# A minibinder on the helical face of an imelysin-like protein

The surface covered by this binder is built from several helices and the loops beside them. It offers a patch of aromatic and aliphatic side chains, bordered by polar and charged residues. It belongs to an imelysin-like domain-containing protein from an Acidimicrobiia bacterium, and the sequence may represent just one domain.

Target sequence: MTRRFIPIVIVLLVAAGCSGEAEDPTATYFEDAAVISTLYEASALTHFTDYRTALEGATAETGDRIFVEANQTLFAGLSDAFDTAVTGLSGLTPPDTAVSEHDAWVSAARALRDVFQDADGQLAQLTEAPAANTVVSGLPLADLQAAYRTACESVAALADGEPVATIACQPPGNGA

Starting sequence of the 63-residue helical minibinder: MKKLDEYLDEKKASELAKGVDVIMEMFGGDPEAMKAFKDDATLEEYKKGLKKFFDYIDEAAKQ

Predicted structure:
Amino acid sequence: MTRRFIPIVIVLLVAAGCSGEAEDPTATYFEDAAVISTLYEASALTHFTDYRTALEGATAETGDRIFVEANQTLFAGLSDAFDTAVTGLSGLTPPDTAVSEHDAWVSAARALRDVFQDADGQLAQLTEAPAANTVVSGLPLADLQAAYRTACESVAALADGEPVATIACQPPGNGA
Amino acid sequence: MKKLDEYLDEKKASELAKGVDVIMEMFGGDPEAMKAFKDDATLEEYKKGLKKFFDYIDEAAKQ
């Protein structure tokens, strides 16, 4: 009721079947989840844009430092983006039919936040690009991203038939 | 990219390819560009792939 609620008076005024003012907690959940997922996608894209800009600034003299710092900054940014998504999703009340899928999605987002936070911490101790590359190439990111996508898509599939914005489950570059 | 090209010699490209491949996979990169970040990519393949990756990010950011 407190989300996109319409006062009881408005409910009475829509007795003629106008659904535009009806409150639907299920539709509200999926709309809010779609907003959160879309905001994550936009935030992630910004961090990748900053990463690519930082690497473009590398020179022969600065390249090792720039490479380490760009990766560290990217992972710190992605950790923050997922932390924001976890906070937003955890504040939602999923409909009974979506609780398990919602919980799996939050758990997968947490796992990615934590891996990026750990990677940021490891990179903070490094000054040489090959060592940073070893940290990055050893992260279990393919599996964690697949789990996130699967959980996100399982929630999105339950939105079928709701009047909603689309839940964004793909990596920020997909769609090219 | 001209300054980054000067940083990237054959040894550097080989040493950094795996990590860049991971970053590109996280972004959801073009499969063709991802071939350039394999361990056995030549320097020219690596540079071309990196330029394609940067262009791909820039194109996505226009949305």

All structures and binding effects here are computed, not measured. A script chooses the edits, and each mutant is made from, and compared with, the best design so far. Residues belong to the binder unless marked as the target's.

## Helix 1 and the hydrophobic patch

The first mutant combines Leu4Ala and Tyr7Lys in helix 1. Leu4 makes a backbone hydrogen bond with target Ala58, while Tyr7 rests against target Ala60, Gly63, Asp64 and Phe67 and hydrogen-bonds to that aspartate. Under these edits, predicted binding is far worse, and the binder cannot be placed reliably. Lysine could pair with aspartate but lacks a flat ring, although either edit may be responsible.

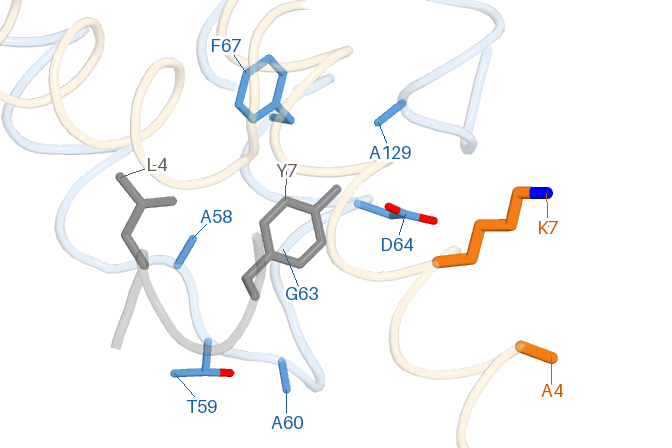
Leu4Ala and Tyr7Lys, laid onto the earlier pose near target Ala58, Asp64 and Phe67, with old side chains gray, new ones orange and target residues blue. Only one of the repeated predictions is pictured each time, with dashes for its possible hydrogen bonds; only those that persist from model to model count as bonds in the text.

Next come Ile23Met and Ala61Phe. Ile23, in helix 2, lies among target Phe48, Tyr51, Leu74, Phe75 and Val136; Ala61, in helix 4, grazes target Leu45 and Thr49. Bearing these substitutions, the binder is expected to bind much less strongly. Phe61 meets target Ala44, Leu45 and Phe48, but Met23 keeps only target Phe48 and Val136. Flexible methionine may fit less snugly than a branched residue, or the new ring may displace the binder.

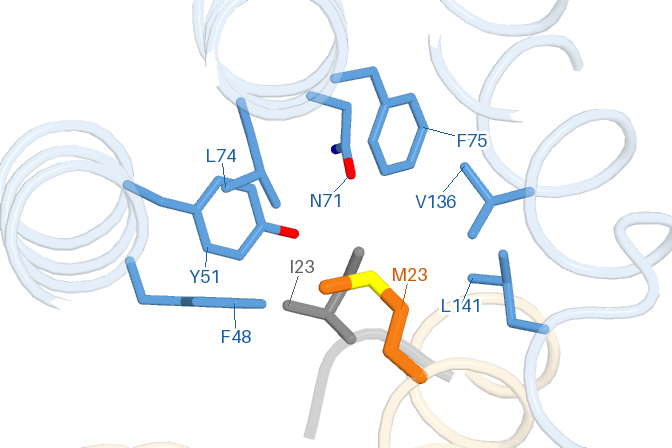
Ile23Met beside target Phe48, Tyr51, Leu74, Phe75 and Val136.

Glu15Leu changes a helix 2 residue that leans on target Pro130. Under this edit, computed affinity moves sharply downward. Leu15 leaves the proline and makes a backbone hydrogen bond to target Asn133. Further along, Met26 loses target Phe75 and Phe27 loses its backbone bond to target Gly173, suggesting that the whole helix shifts.

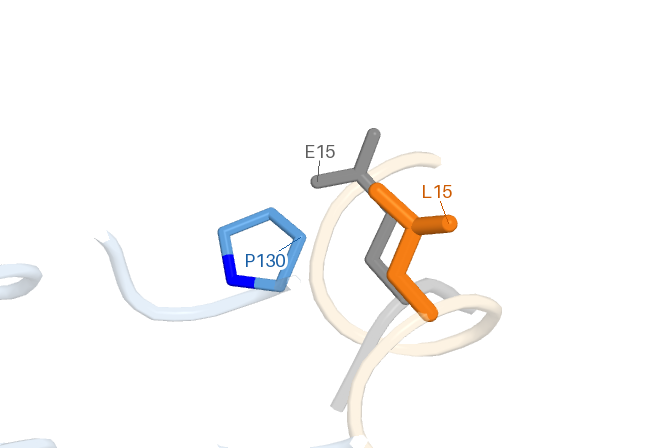
Glu15Leu beside target Pro130.

Tyr7Leu removes the helix 1 ring and hydroxyl, while Phe27Tyr adds a hydroxyl to a ring touching target Leu45, Phe48, Pro172 and Gly173. Modelled with the target, this mutant seems a far weaker binder, with no dependable placement. Burying an unpaired hydroxyl could be costly, but losing Tyr7 might suffice.

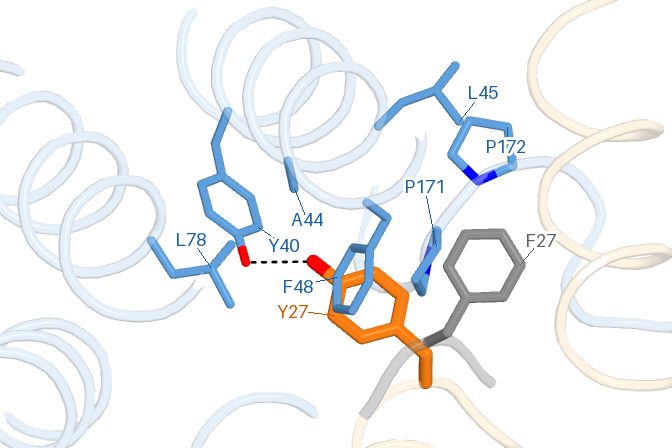
Phe27Tyr beside target Leu45, Phe48, Pro171 and Pro172.

Val22Ile, Ile23Asn and Met26Ile alter helix 2 together. Val22 touches target Val136, Ile23 occupies the hydrophobic patch, and Met26 reaches target Phe48, Phe75, Phe116, Leu141 and Gln145. The prediction classes this mutant as strongly affinity-reducing. Ile22 has no lasting contact, and Asn23 and Ile26 retain only target Phe48. A polar amide at 23 and a shorter reach at 26 could both spoil the packing.

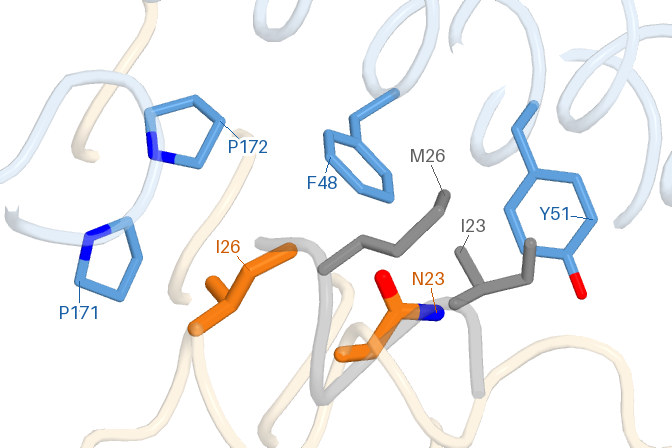
Ile23Asn and Met26Ile near target Phe48 and Tyr51, with the old binder laid onto the new pose.

Leu16Val shortens a helix 2 side chain spanning target Phe67, Ala129 and Asn133. Once it is introduced, the modelled interaction weakens greatly. Val16 reaches only the phenylalanine, and Met26 and Phe27 also lose contacts. Leucine's length probably helps seat the helix, and valine is also a poorer helix former.

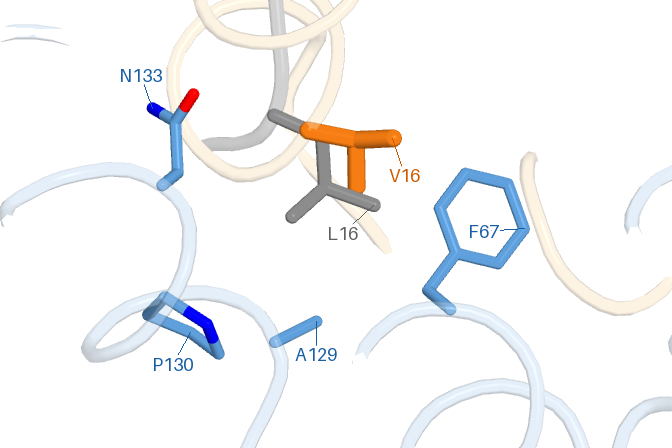
Leu16Val beside target Phe67, Ala129, Pro130 and Asn133.

Tyr7Ser keeps a hydroxyl but removes the ring lying across target Ala60, Gly63, Asp64 and Phe67. Under this edit, predicted binding is far worse, and no trustworthy complex emerges. As a lone edit, it shows that Tyr7 itself matters to the prediction. Serine is presumably too short to cover the surface or reach the aspartate.

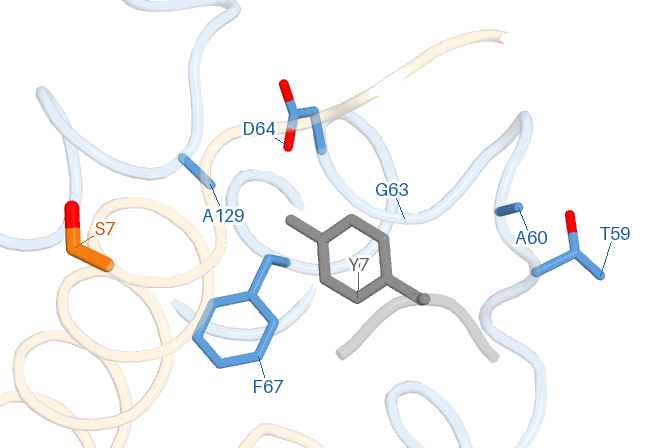
Tyr7Ser laid onto the earlier pose near target Ala60, Asp64 and Phe67.

Tyr7Leu is now paired with Met26Glu, which puts a charge where methionine meets target Phe48, Phe75 and Phe116. Bearing both, the binder is predicted to bind far less strongly, and its position is uncertain. Burying a carboxylate among aromatic rings is generally expensive, though its cost cannot be separated from the loss of Tyr7.

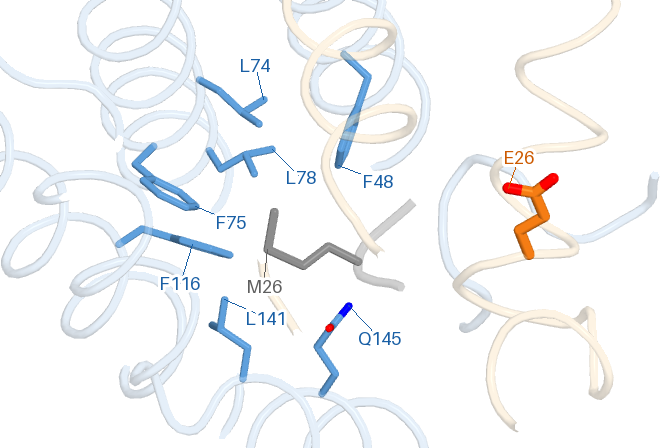
Met26Glu laid onto the earlier pose near target Phe48, Phe75, Phe116 and Leu141.

## Helix 2 and its surroundings

Val20Phe enlarges a helix 2 residue that only brushes target Phe67 and Asn133. Under this edit, computed affinity moves upward, and the mutant replaces the starting sequence as the best design so far. Phe20 lies against target Leu55 and Phe67, although Met26 loses target Leu141. The ring plausibly fills hydrophobic space that valine leaves open.

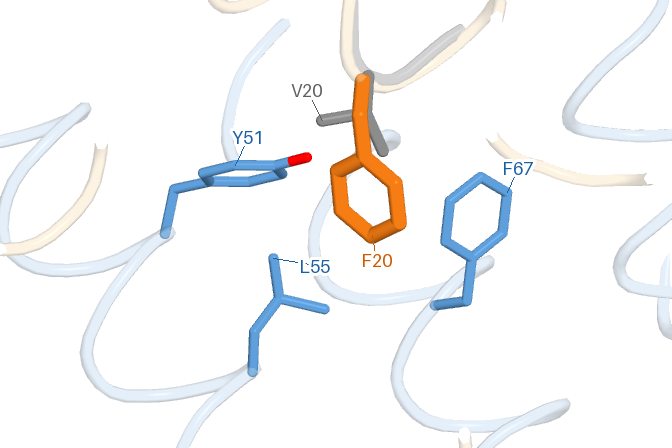
Val20Phe beside target Tyr51, Leu55 and Phe67.

Glu15Asn and Ala17Asn follow. In this background, the Glu15 backbone hydrogen-bonds to target Asn133, which Ala17 skims. Modelled in the complex, the mutant appears a much weaker binder. Asn15 keeps the bond, but Asn17 makes no steady contact, Lys12 loses its salt bridge to target Asp64, and Gly19 loses its backbone bond to target Asn133. Asparagine is a poor helix former and may unsettle this segment.

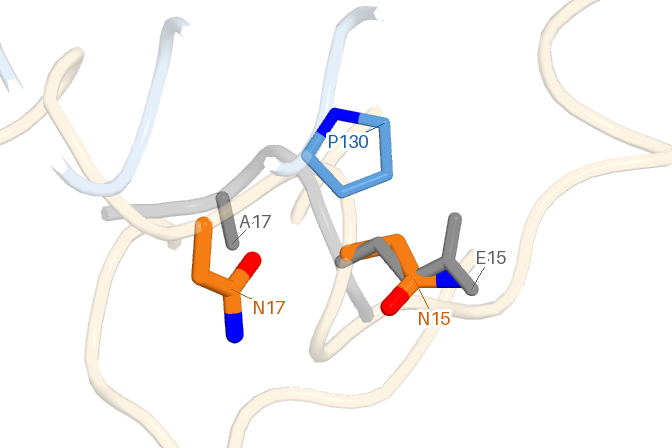
Glu15Asn and Ala17Asn, with target Pro130.

Ile23Val trims a residue in the hydrophobic patch. It comes with Lys38Glu in a loop and Tyr56Gln in helix 4, both at positions without steady target contact. By prediction this mutant is affinity-enhancing, and all three edits are carried forward. Val23 retains target Phe48, Tyr51 and Leu74, Glu38 stays clear, and Gln56 grazes target Ala176. Phe20 gains target Tyr51 and Met26 regains target Leu141. A smaller branched residue may let its neighbours settle, but no edit can be credited individually.

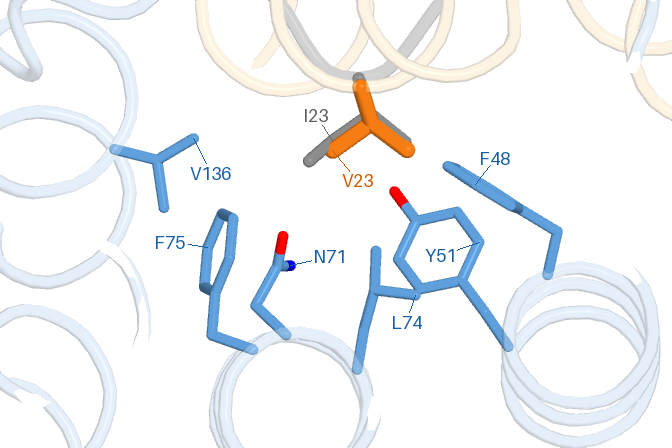
Ile23Val beside target Phe48, Tyr51, Leu74 and Phe75.

Leu16Gln, Met26His and Asp58Gln each change a contact residue: Leu16 at target Phe67, Met26 in the hydrophobic patch, and Asp58, in helix 4, in a salt bridge with target Arg52. Once they are introduced, the predicted interaction weakens severely, leaving no credible binding arrangement. Making nonpolar contacts polar and removing a charge pair could each contribute.

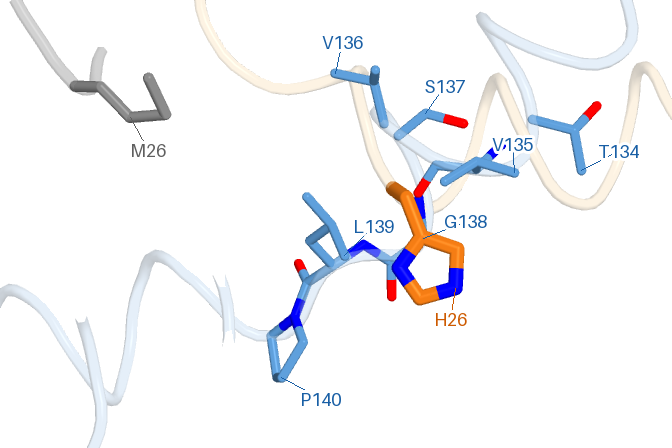
Met26His laid onto the earlier pose, with target Val136, Ser137 and Leu139.

Leu4Ile changes a helix 1 residue that now touches target Leu55 as well as bonding to the backbone of target Ala58. Under this edit, predicted binding is essentially unaffected, and Leu4 stays. Ile4 preserves both interactions, as suits a similar hydrophobic side chain on the same backbone.

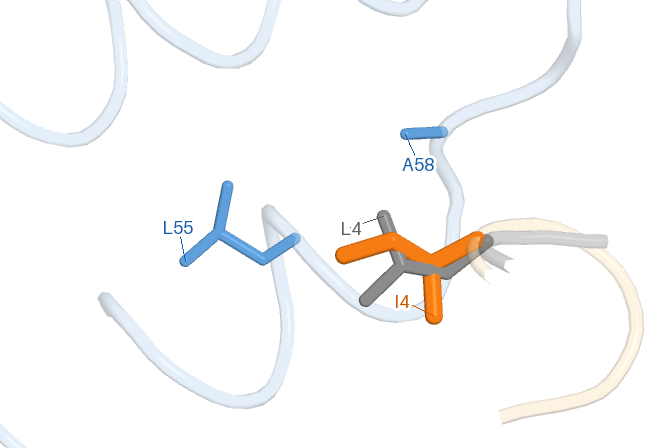
Leu4Ile beside target Leu55 and Ala58.

Asp21Lys in helix 2 and Tyr46Arg in helix 4 replace residues with no sustained target contact. Bearing these substitutions, the binder is expected to bind more strongly, and it becomes the best design so far. Neither new residue engages the target, and Phe20 loses target Tyr51 and Leu55, so the contacts do not explain the gain. Added positive charge might suit this acidic target or stabilize the binder's own helices.

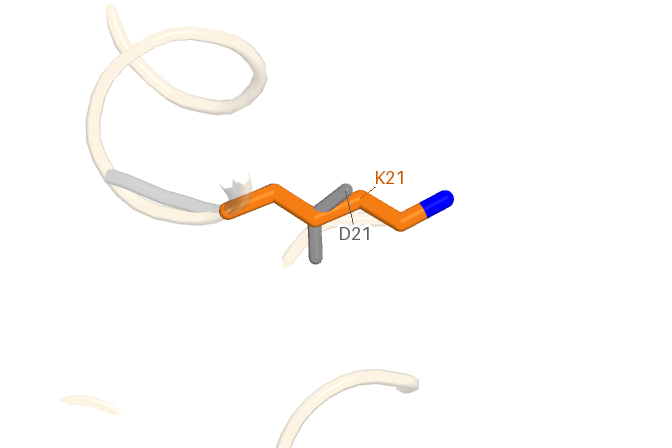
Asp21Lys, with no target residue near enough to draw.

## Tyr7, Met26 and the neighbouring loop

The next mutant carries Tyr7Leu, Met26Phe and Asp30Ser. Tyr7 now hydrogen-bonds to both the side chain and backbone of target Asp64, Met26 also reaches target Leu78, and Asp30, in a loop, brushes target Ala176. Under these edits, computed affinity moves steeply downward. Leu7 turns to target Leu55, and Ser30 has no stable contact. Phe26 gains target Phe82 but loses target Phe48 and Phe75. Lys3 and Leu4 lose their contacts too, suggesting that helix 1 slips.

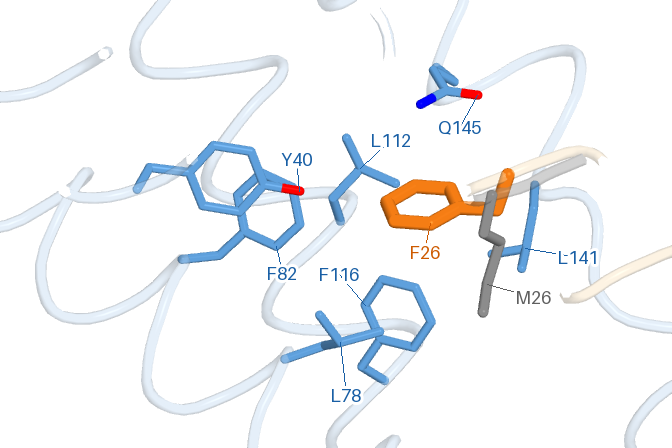
Met26Phe beside target Leu78, Phe82, Phe116 and Leu141.

Tyr7Phe removes only the hydroxyl that bonds to target Asp64, while Gly19Lys adds a long side chain where the helix 2 backbone bonds to target Asn133. In the model, this mutant seems a far weaker binder. Phe7 has no persistent contact, Lys19 meets target Phe67, and Leu16 loses target Ala129 and Asn133. The hydroxyl may hold the ring in place, or lysine may push the helix away.

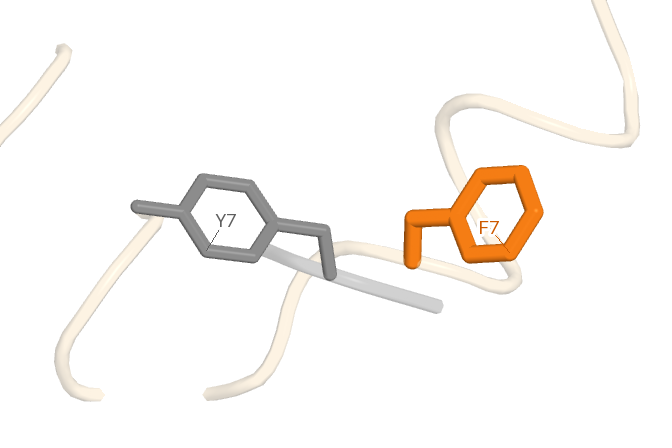
Tyr7Phe with the old binder laid onto the new pose and no target residue near enough to draw.

Tyr7Leu next accompanies Met26Leu, again removing the bonds to target Asp64 while keeping position 26 aliphatic. The predicted classification is affinity-reducing, though less severely than for the other Tyr7 mutants. Leu26 keeps all of methionine's partners except target Leu78. Leu7 moves to target Ala58, Thr59 and Ala60, and Lys3 and Leu4 lose their hold. Helix 1 is therefore the likelier source of the loss.

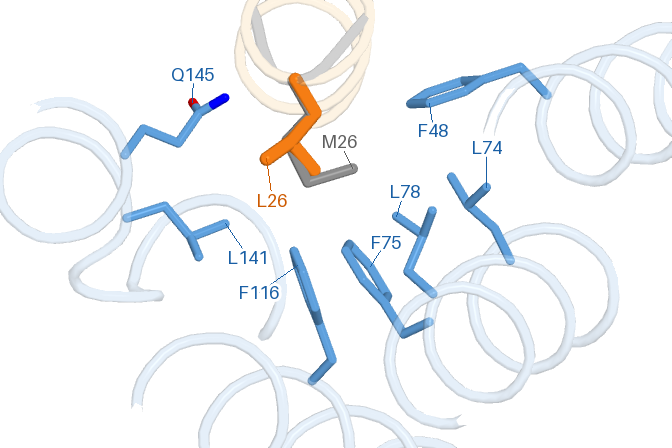
Met26Leu beside target Phe48, Phe75, Leu78 and Phe116.

Another mutant joins Tyr7Leu with Gly28Ser and Phe54Leu. Gly28, in a loop, makes a backbone bond with target Gly175, and Phe54, in helix 4, covers target Arg52, Leu55 and Glu56. Once these edits are introduced, the computed interaction weakens greatly. Leu7 again sits by target Ala58, Thr59 and Ala60, Ser28 shifts to target Gly173 and Asn174, and Leu54 holds only target Arg52. Reduced coverage at 54 may compound the disturbance of helix 1.

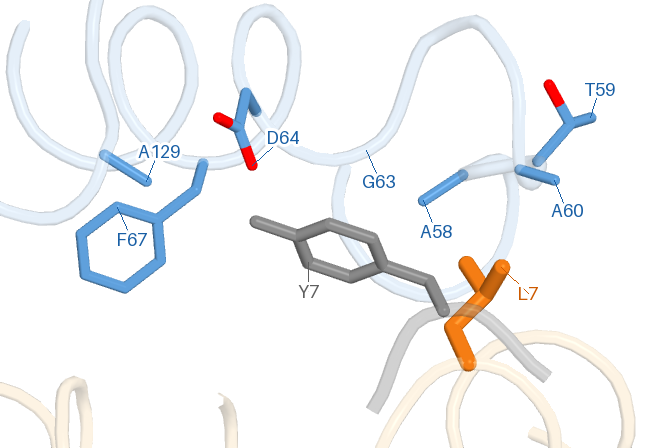
Tyr7Leu beside target Ala58, Thr59, Ala60 and Asp64.

Pro31Glu changes a helix 3 residue that makes no regular contact with the target. Under this edit, predicted binding is about the same, and it is not kept. Glu31 also stays off the target, which probably explains the tolerance.

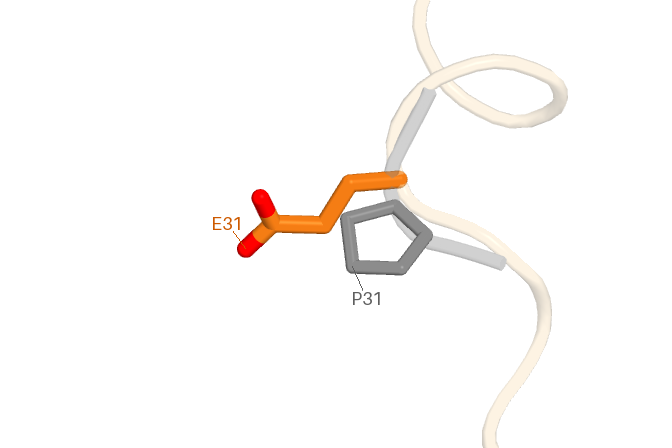
Pro31Glu, with no target residue near enough to draw.

## The complex as a whole

The best design overall carries Val20Phe, Asp21Lys, Ile23Val, Lys38Glu, Tyr46Arg and Tyr56Gln. Its predicted binding is far better than that of the starting design, and its interface is modelled with confidence.

Final sequence: MKKLDEYLDEKKASELAKGFKVVMEMFGGDPEAMKAFEDDATLEERKKGLKKFFDQIDEAAKQ

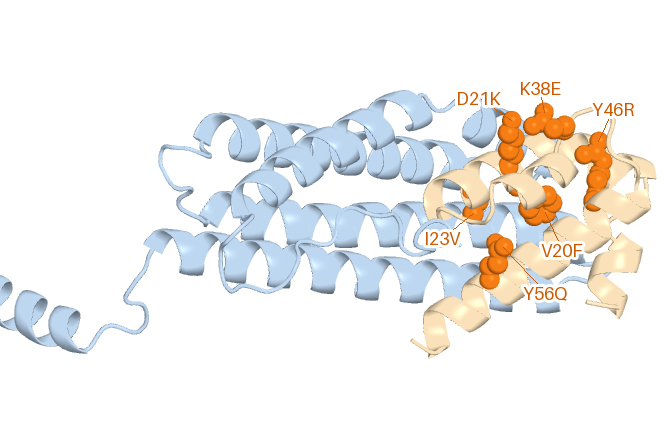
The final complex, with the target pale blue, the binder pale orange and side chains that differ from the start as orange spheres.

The predictions favor hydrophobic side chains along helix 2: leucine at 16 and phenylalanine at 20 against target Phe67, a compact branched residue at 23 against target Phe48, Tyr51 and Leu74, and methionine at 26 reaching toward target Phe116. Phe27 and the backbone of Gly28 hold the target's terminal loop.

In helix 1 they favor tyrosine at 7, whose ring and hydroxyl both engage the region around target Asp64, and leucine or isoleucine at 4. Lys12 and Asp58 supply salt bridges to target Asp64 and Arg52, while Phe54 and Ile57 flank that arginine, although none of these is tested alone. Positions with little or no contact offer room to vary charge.

The predictions disfavor replacing Tyr7, shortening Leu16 and putting leucine in place of Glu15. On the less direct evidence of combined edits, they also argue against polar residues at 16, 23 and 26, asparagines at 15 and 17, and a long side chain at 19.